Researcher: How does a nanobody grip a surface crowded with glutamates and offering only small nonpolar patches? The target is a stress-response A/B barrel domain-containing protein from Bacteroidales.

Target sequence: MYRHIVLFKFRDDIDSLNREKAFLSFKEEIEALPAIIPTIKEIEVGKNKNESEVWDICLNSLFESLEDIKAYGLHPAHQEIAAKLKPLLTSRSCVDYKSWID

Starting nanobody: QVQLQESGGGLVQPGGSLRLSCAASGFSVSDYIMNWVRQAPGEGREWVSSILHLTGKIYYADSVKGRFTIARDNVKNTLYLLMDSLKSDDTAVYYCARRNRDSGTSRGLYDSWGQGTQVTVSS

The two are predicted to dock like this:
């Protein structure tokens, strides 16, 4: 199985109330996707609690294959959600790795 | 105690309409993602529709889009599915399901189910 991990950083000009609103909306909509995209085996959106790091949000997901991750990225439901978050971000980083413990 | 009870199923002709209800107790339907899921004879469960709690966003399976409408009544604590233009392929047991609030596990997207209500569309 493969993990798809994404880190997001808000732009500095986004205040704390708008950051919280964006996070809760993103979390709810992303975590609803497994019903619509059944190839998503696990998905969770969380806030970063490590104050020594710059990242605000983590998306952690699990798929059977890299092809399923690619299809997820291209799915219209995912693209609509991503498009709402993107203008609020200054940085994004992503890794996909093979899970050895399943 | 969380409970979900579906009603409103029955026998209907093709092109007909039904309204399903799901009465909830032990929690507020406004606090969870609420769902309709169906199971046709000899088949696995098929997701039909969802209504999100924070954003209010609504999703439909492609097979029902434009024909089915999900709705929520927070005062009655009830979820609805309005089904129009019914086809024989819509024949199934229809379940109301509550989304697990912490869905980071590979086990179970839903943490509560009703007993289901039978919908039969016969030619």
């Amino acid at each position: 199985m493969y993990r798809h991990i994404v880190l997001f950083k808000f732009r500095d000009d986004i205040d704390s109330l708008n950051r919280e609103k964006a996070f809760l909306s993103f979390k709810e909509e992303i975590e609803a996707l497994p019903a619509i995209i059944p190839t998503i085996k696990e998905i969770e959106v969380g806030k970063n609690k490590n104050e020594s790091e710059v990242w605000d949000i983590c998306l952690n997901s699990l798929f059977e294959s890299l092809e399923d991750i690619k299809a997820y990225g291209l799915h219209p439901a995912h693209q609509e959600i991503a498009a709402k978050l993107k203008p609020l971000l200054t940085s994004r980083s992503c890794v996909d790795y093979k899970s050895w413990i399943d | 105690q969380v409970q979900l009870q579906e009603s409103g199923g029955g026998l209907v002709q093709p092109g007909g309409s039904l309204r399903l209800s799901c009465a909830a107790s032990g929690f507020s339907v406004s606090d969870y993602i609420m769902n309709w899921v169906r199971q046709a004879p000899g088949e696995g469960r098929e997701w039909v529709s969802s209504i999100l709690h924070l954003t209010g966003k609504i999703y439909y399976a492609d097979s029902v889009k434009g024909r089915f409408t999900i709705a929520r009544d927070n005062v009655k604590n009830t979820l609805y599915l309005l089904m129009d233009s019914l086809k024989s392929d819509d024949t199934a047991v229809y379940y109301c399901a509550r989304r697990n609030r912490d869905s980071g596990t590979s086990r179970g997207l839903y943490d509560s189910w009703g007993q289901g209500t039978q919908v039969t569309v016969s030619s």

Modeller: Numbering sequentially along each chain, with no antibody scheme, the binder's CDR2 loop lies against the target helix carrying E28, E29 and A32, while CDR3 reaches target E31 and P34. All structures and effects here come from comparing computed predictions, and none is measured. Each candidate carries replacements in the binder and is judged against the baseline, the best design so far.

Researcher: I'm worried that T55L, K57Y, Y59K and R99H might wreck binding. Should I be?

Modeller: Yes, binding is predicted to worsen sharply. In the baseline, T55 hydrogen-bonds to target E28, K57 forms a salt bridge with target E80, Y59 rests on target I36, and R99 bonds to the target's E31 backbone. The candidate has no reliable placement, so its contacts are unknown.

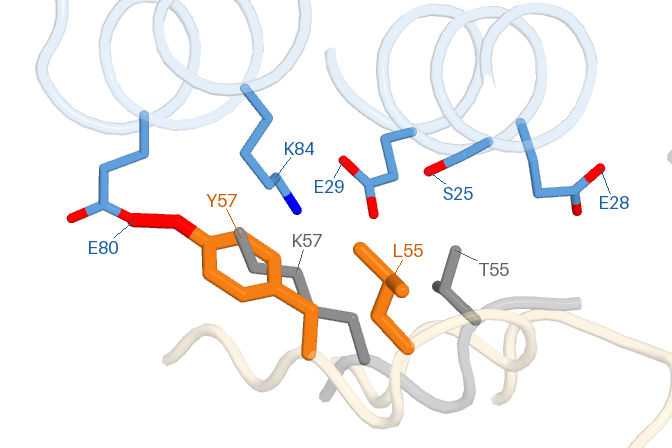
T55L and K57Y near target S25, E28, E29, E80 and K84, with old side chains gray, new ones orange and target residues blue. Each close-up shows one of several predicted models, with close polar atoms joined by dashes; a bond that most other predictions lack is treated as absent in the text.

Researcher: Any binding penalty from L52I, T55E, R99K and S103L?

Modeller: Yes, a heavy predicted penalty, with no dependable pose. Binder L52 normally sits against target E28, E29 and A32. T55E would bring negative charge beside those glutamates, so repulsion is plausible, though no replacement is isolated.

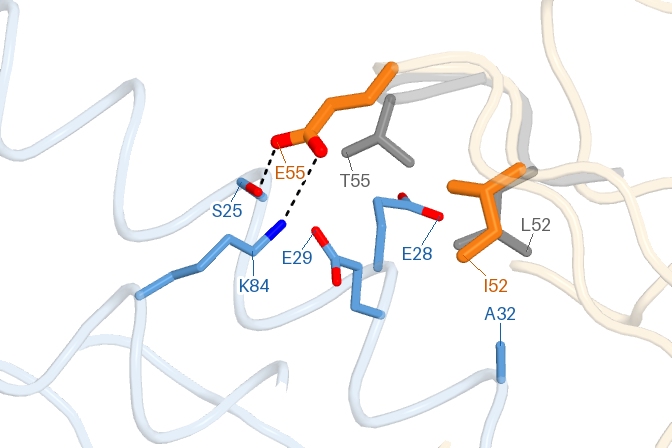
T55E and L52I near target S25, E28, E29 and A32.

Researcher: Is L52F with L54Q, T55S and R101M a gain or a loss?

Modeller: A large predicted loss, leaving the binder's position uncertain. R101 has no stable contact to lose, whereas the other three line the target helix, L54 against target L24 and E28. That suggests a disturbed CDR2 fit.

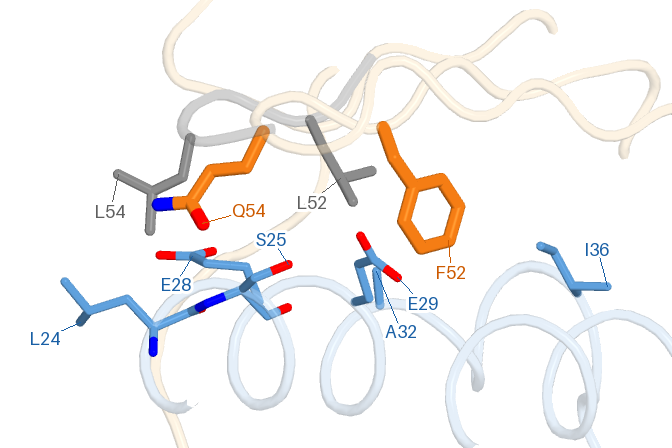
L52F and L54Q near target L24, E28, E29 and A32.

Researcher: Is binding enhanced by H53A with R99L?

Modeller: Yes, greatly enhanced in the prediction, and this becomes the baseline. A53 keeps the backbone hydrogen bond to target E28, while L99 gives up arginine's bond and only grazes target E31 and A32. Elsewhere, binder I33 gains contact with target A32, S103 bonds to target E31, and L54 stops packing against target E28. Neither replacement can take the credit alone.

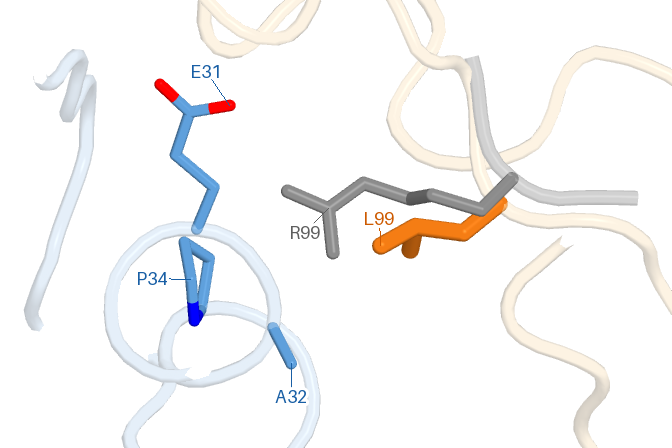
R99L near target E31, A32 and P34.

Researcher: Should I worry about L52H with S103V?

Modeller: Yes, predicted binding falls steeply, and no clear pose emerges. Histidine puts a polar ring where leucine packs against the target helix, and valine lacks serine's hydroxyl for bonding to target E31. Either could contribute.

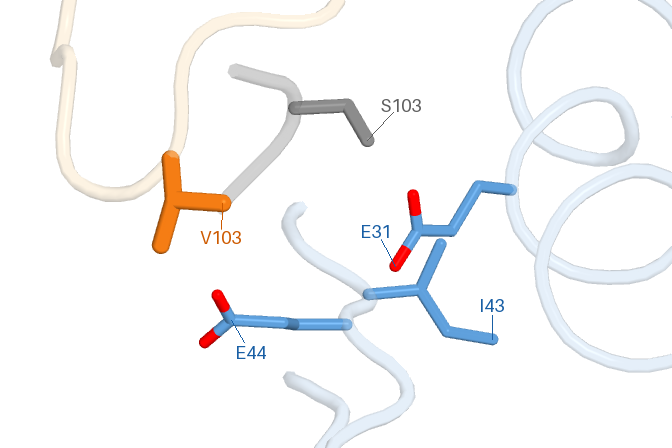
S103V near target E31, I43 and E44, with the candidate laid onto the baseline's pose.

Researcher: Does A53K with T105N carry a penalty?

Modeller: Yes, a large one is predicted. K53 retains the backbone bond to target E28, and N105 adds contact with target E42, so the contacts don't explain it.

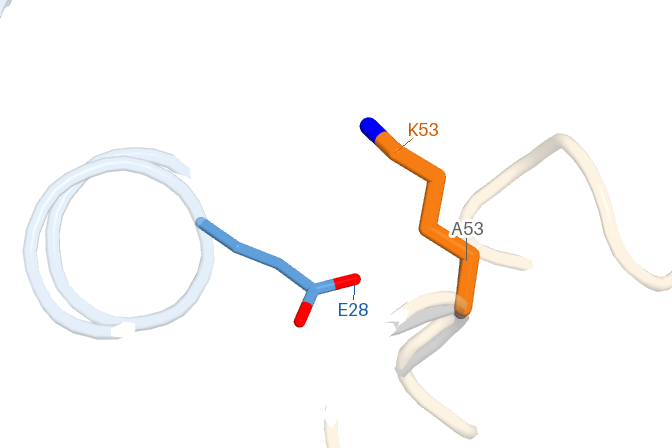
A53K beside target E28.

Researcher: In your view, is I33L a gain or a loss?

Modeller: Seemingly a large loss in modelled binding. In CDR1, isoleucine meets both target E28 and A32, while leucine keeps only A32. The two are isomers, so side-chain shape probably matters here.

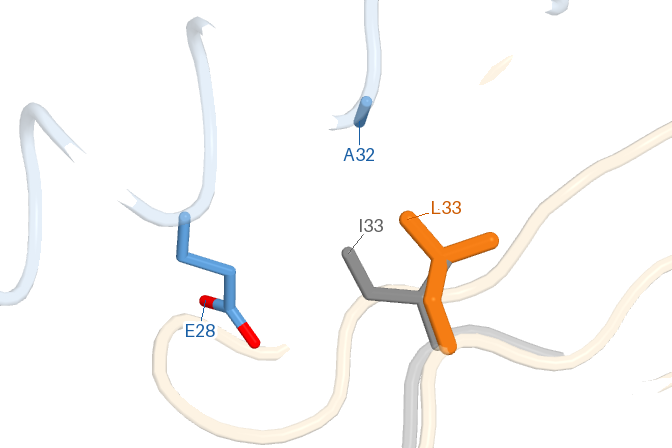
I33L beside target E28 and A32.

Researcher: Do I33T, Y59I, G104N and Y110I enhance binding?

Modeller: No, it is predicted to be much diminished, with no trustworthy pose. I33 and Y59 give way to smaller side chains, perhaps covering target A32 and I36 less well. G104 and Y110 only brush the target beforehand, but their replacements may matter too.

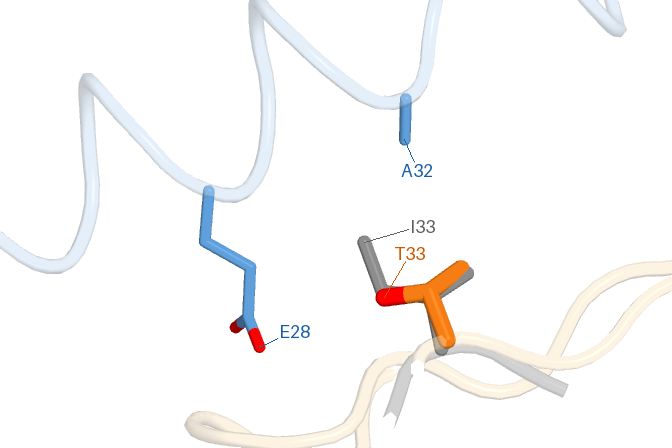
I33T beside target E28 and A32.

Researcher: Might L52P wreck binding?

Modeller: Yes, binding is predicted to be far worse, and the binder finds no convincing placement. Proline lacks leucine's reach across target E28, E29 and A32. It also constrains the backbone, which could distort the neighbouring CDR2 residues that bond to target E28.

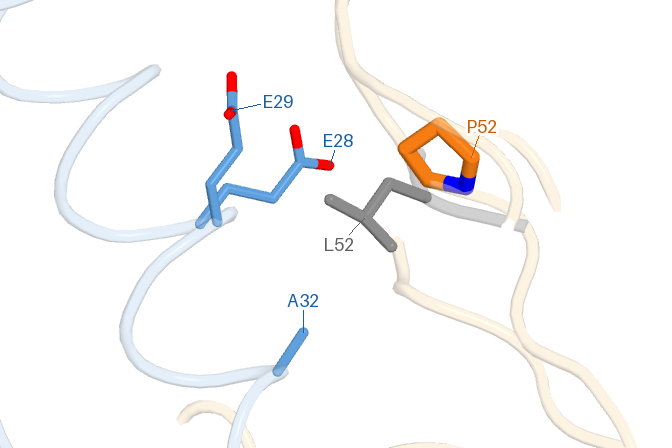
L52P near target E28, E29 and A32.

Researcher: Any penalty from S106W?

Modeller: None predicted, and no bonus either, so the baseline stays. Where serine skims target E42, tryptophan lies against E42 and E44 on the target strand. However, binder S103 loses its bond to target E31, possibly offsetting the added packing.

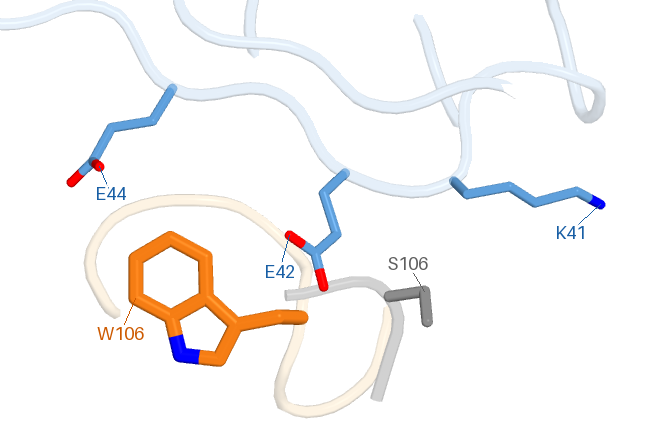
S106W near target K41, E42 and E44.

Researcher: Do L52Y, T55Q, G104I and S106W amount to a gain or a loss?

Modeller: A severe computed loss, without a reliable pose. S106W alone is neutral, so suspicion falls on the others or the combination. Larger residues at 52 and 55 could crowd the target helix, and isoleucine removes glycine's flexibility at 104.

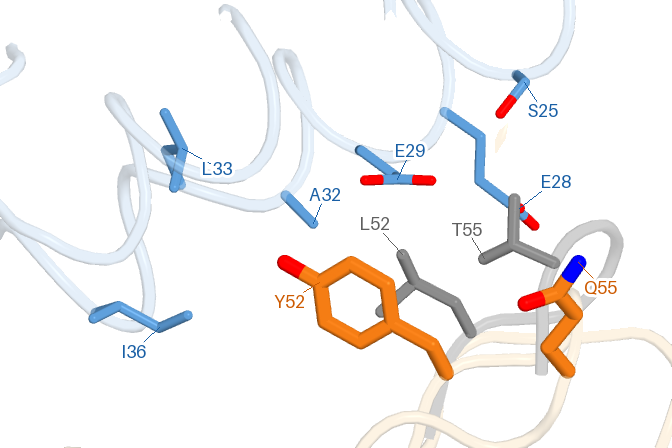
L52Y and T55Q near target S25, E28, E29, A32 and I36.

Researcher: Is binding enhanced by S103F?

Modeller: No, predicted binding is essentially unaltered, and the baseline keeps serine. The ring trades the hydrogen bond to target E31 for packing against target P34, K41 and E42, apparently an even exchange.

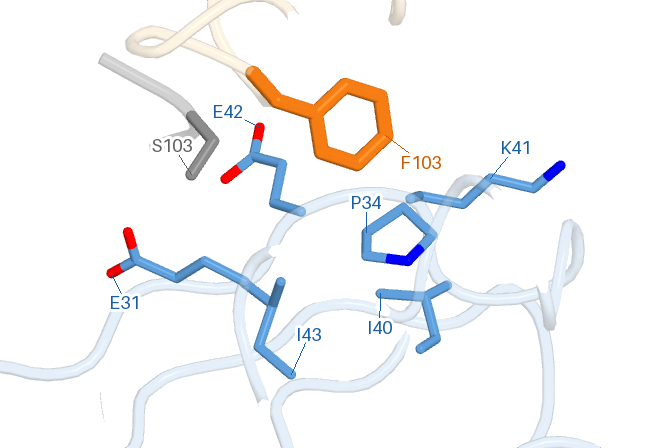
S103F near target E31, P34, K41 and E42.

Researcher: Should I be concerned about S106Y?

Modeller: No, it seems to leave modelled binding alone, and it isn't carried forward. Tyrosine makes fuller contact with target E42, but the bond from binder S103 to target E31 disappears, as it does with tryptophan.

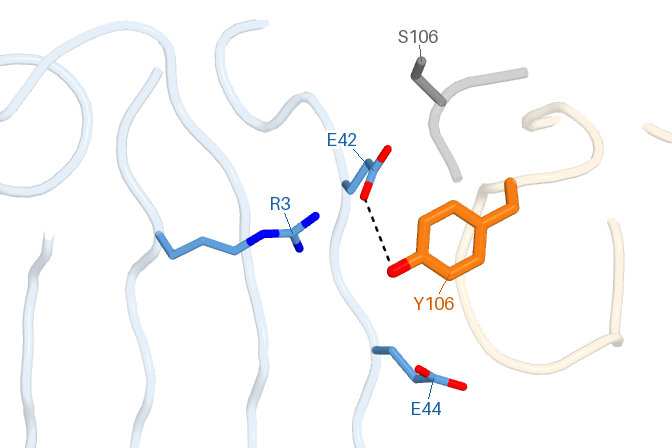
S106Y near target R3, E42 and E44, with the old binder laid onto the new pose.

Researcher: Any penalty from L99R, G104P, T105S and S106A?

Modeller: None; it's a predicted bonus, and all four enter the baseline. R99 regains its bond to the target's E31 backbone, while S103 loses its bond to that residue. P104 and A106 turn glancing contacts into backbone-to-backbone hydrogen bonds with target I43 and K41, respectively. A106 also nestles against target K41, which S105 lightly touches. Proline may hold CDR3 in a shape suited to this strand, though the contributions can't be separated.

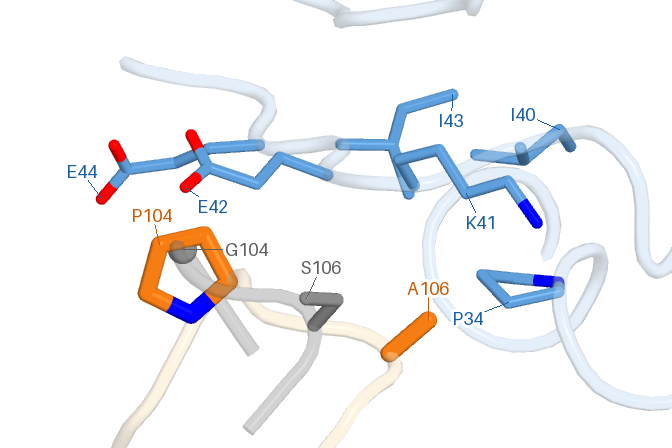
G104P and S106A near target K41, E42, I43 and E44.

Researcher: Would you call K57F with A106S a gain or a loss?

Modeller: A predicted loss, so the baseline stands. Lysine lies against target E29 and pairs with target E80, whereas uncharged phenylalanine merely grazes E80. S106 keeps the backbone bond to target K41 but loses alanine's packing. Either change could be responsible.

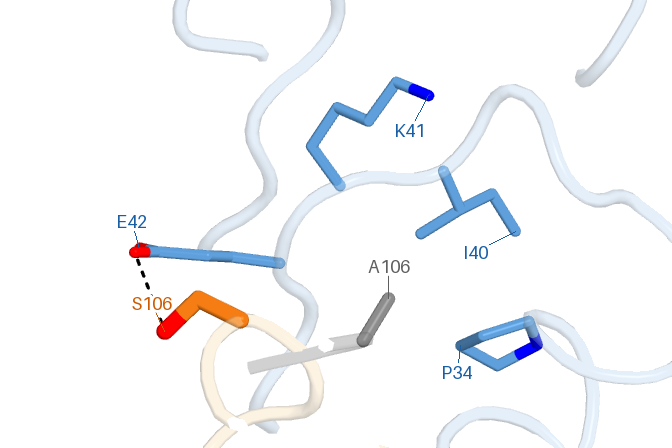
A106S near target P34, I40, K41 and E42.

Researcher: Does G108Y enhance binding?

Modeller: Yes, predicted binding is enhanced, and Y108 joins the baseline. Neither glycine nor tyrosine makes a lasting target contact from this CDR3 position, so the contacts leave the gain unexplained.

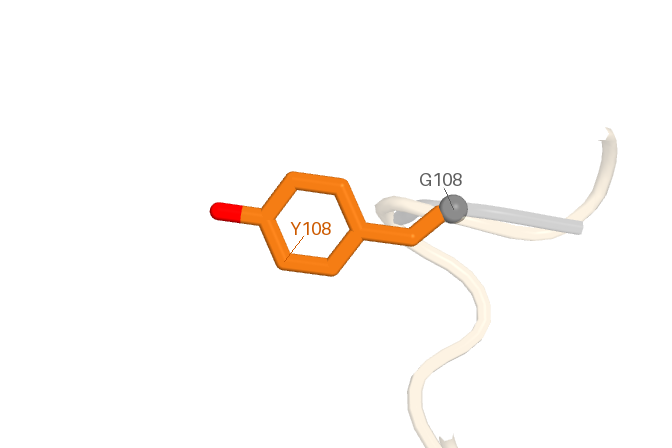
G108Y, with no target residue close enough to be drawn.

Researcher: Which design is best overall?

Modeller: The one carrying H53A, G104P, T105S, S106A and G108Y, with R99 restored. It is predicted to bind far better than the start, and its interface is modelled with confidence.

Final nanobody: QVQLQESGGGLVQPGGSLRLSCAASGFSVSDYIMNWVRQAPGEGREWVSSILALTGKIYYADSVKGRFTIARDNVKNTLYLLMDSLKSDDTAVYYCARRNRDSPSARYLYDSWGQGTQVTVSS

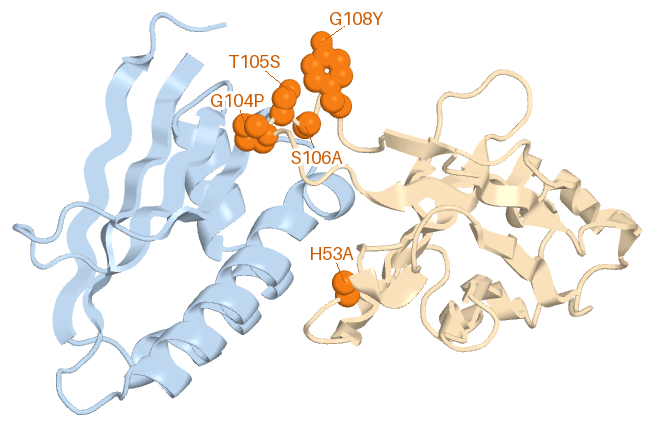
The final complex, with the target pale blue, the binder pale orange and side chains that differ from the start as orange spheres.

Researcher: What does this target want from a binder?

Modeller: The predictions favor closely fitted aliphatic side chains, binder I33 and L52, against the helix around target A32. They favor backbone bonds from binder A53, L54 and T55 to target E28, supported by threonine's hydroxyl, and a positive K57 facing target E80. Binder W47, Y59 and L109 cover the nonpolar target stretch from P34 to I36.

In CDR3, the favored combination has R99 bonding to the target's E31 backbone, and P104 and A106 pairing with the target strand. Tyrosine is preferred at 108 for reasons unknown, while the aromatics tried at 103 and 106 add contact without predicted benefit.

The clearest things to avoid are leucine at 33 and proline at 52, each costly alone. The predictions also disfavor the other replacements tried at 52, 55 and 57, and lysine at 53, although those appear only in combinations.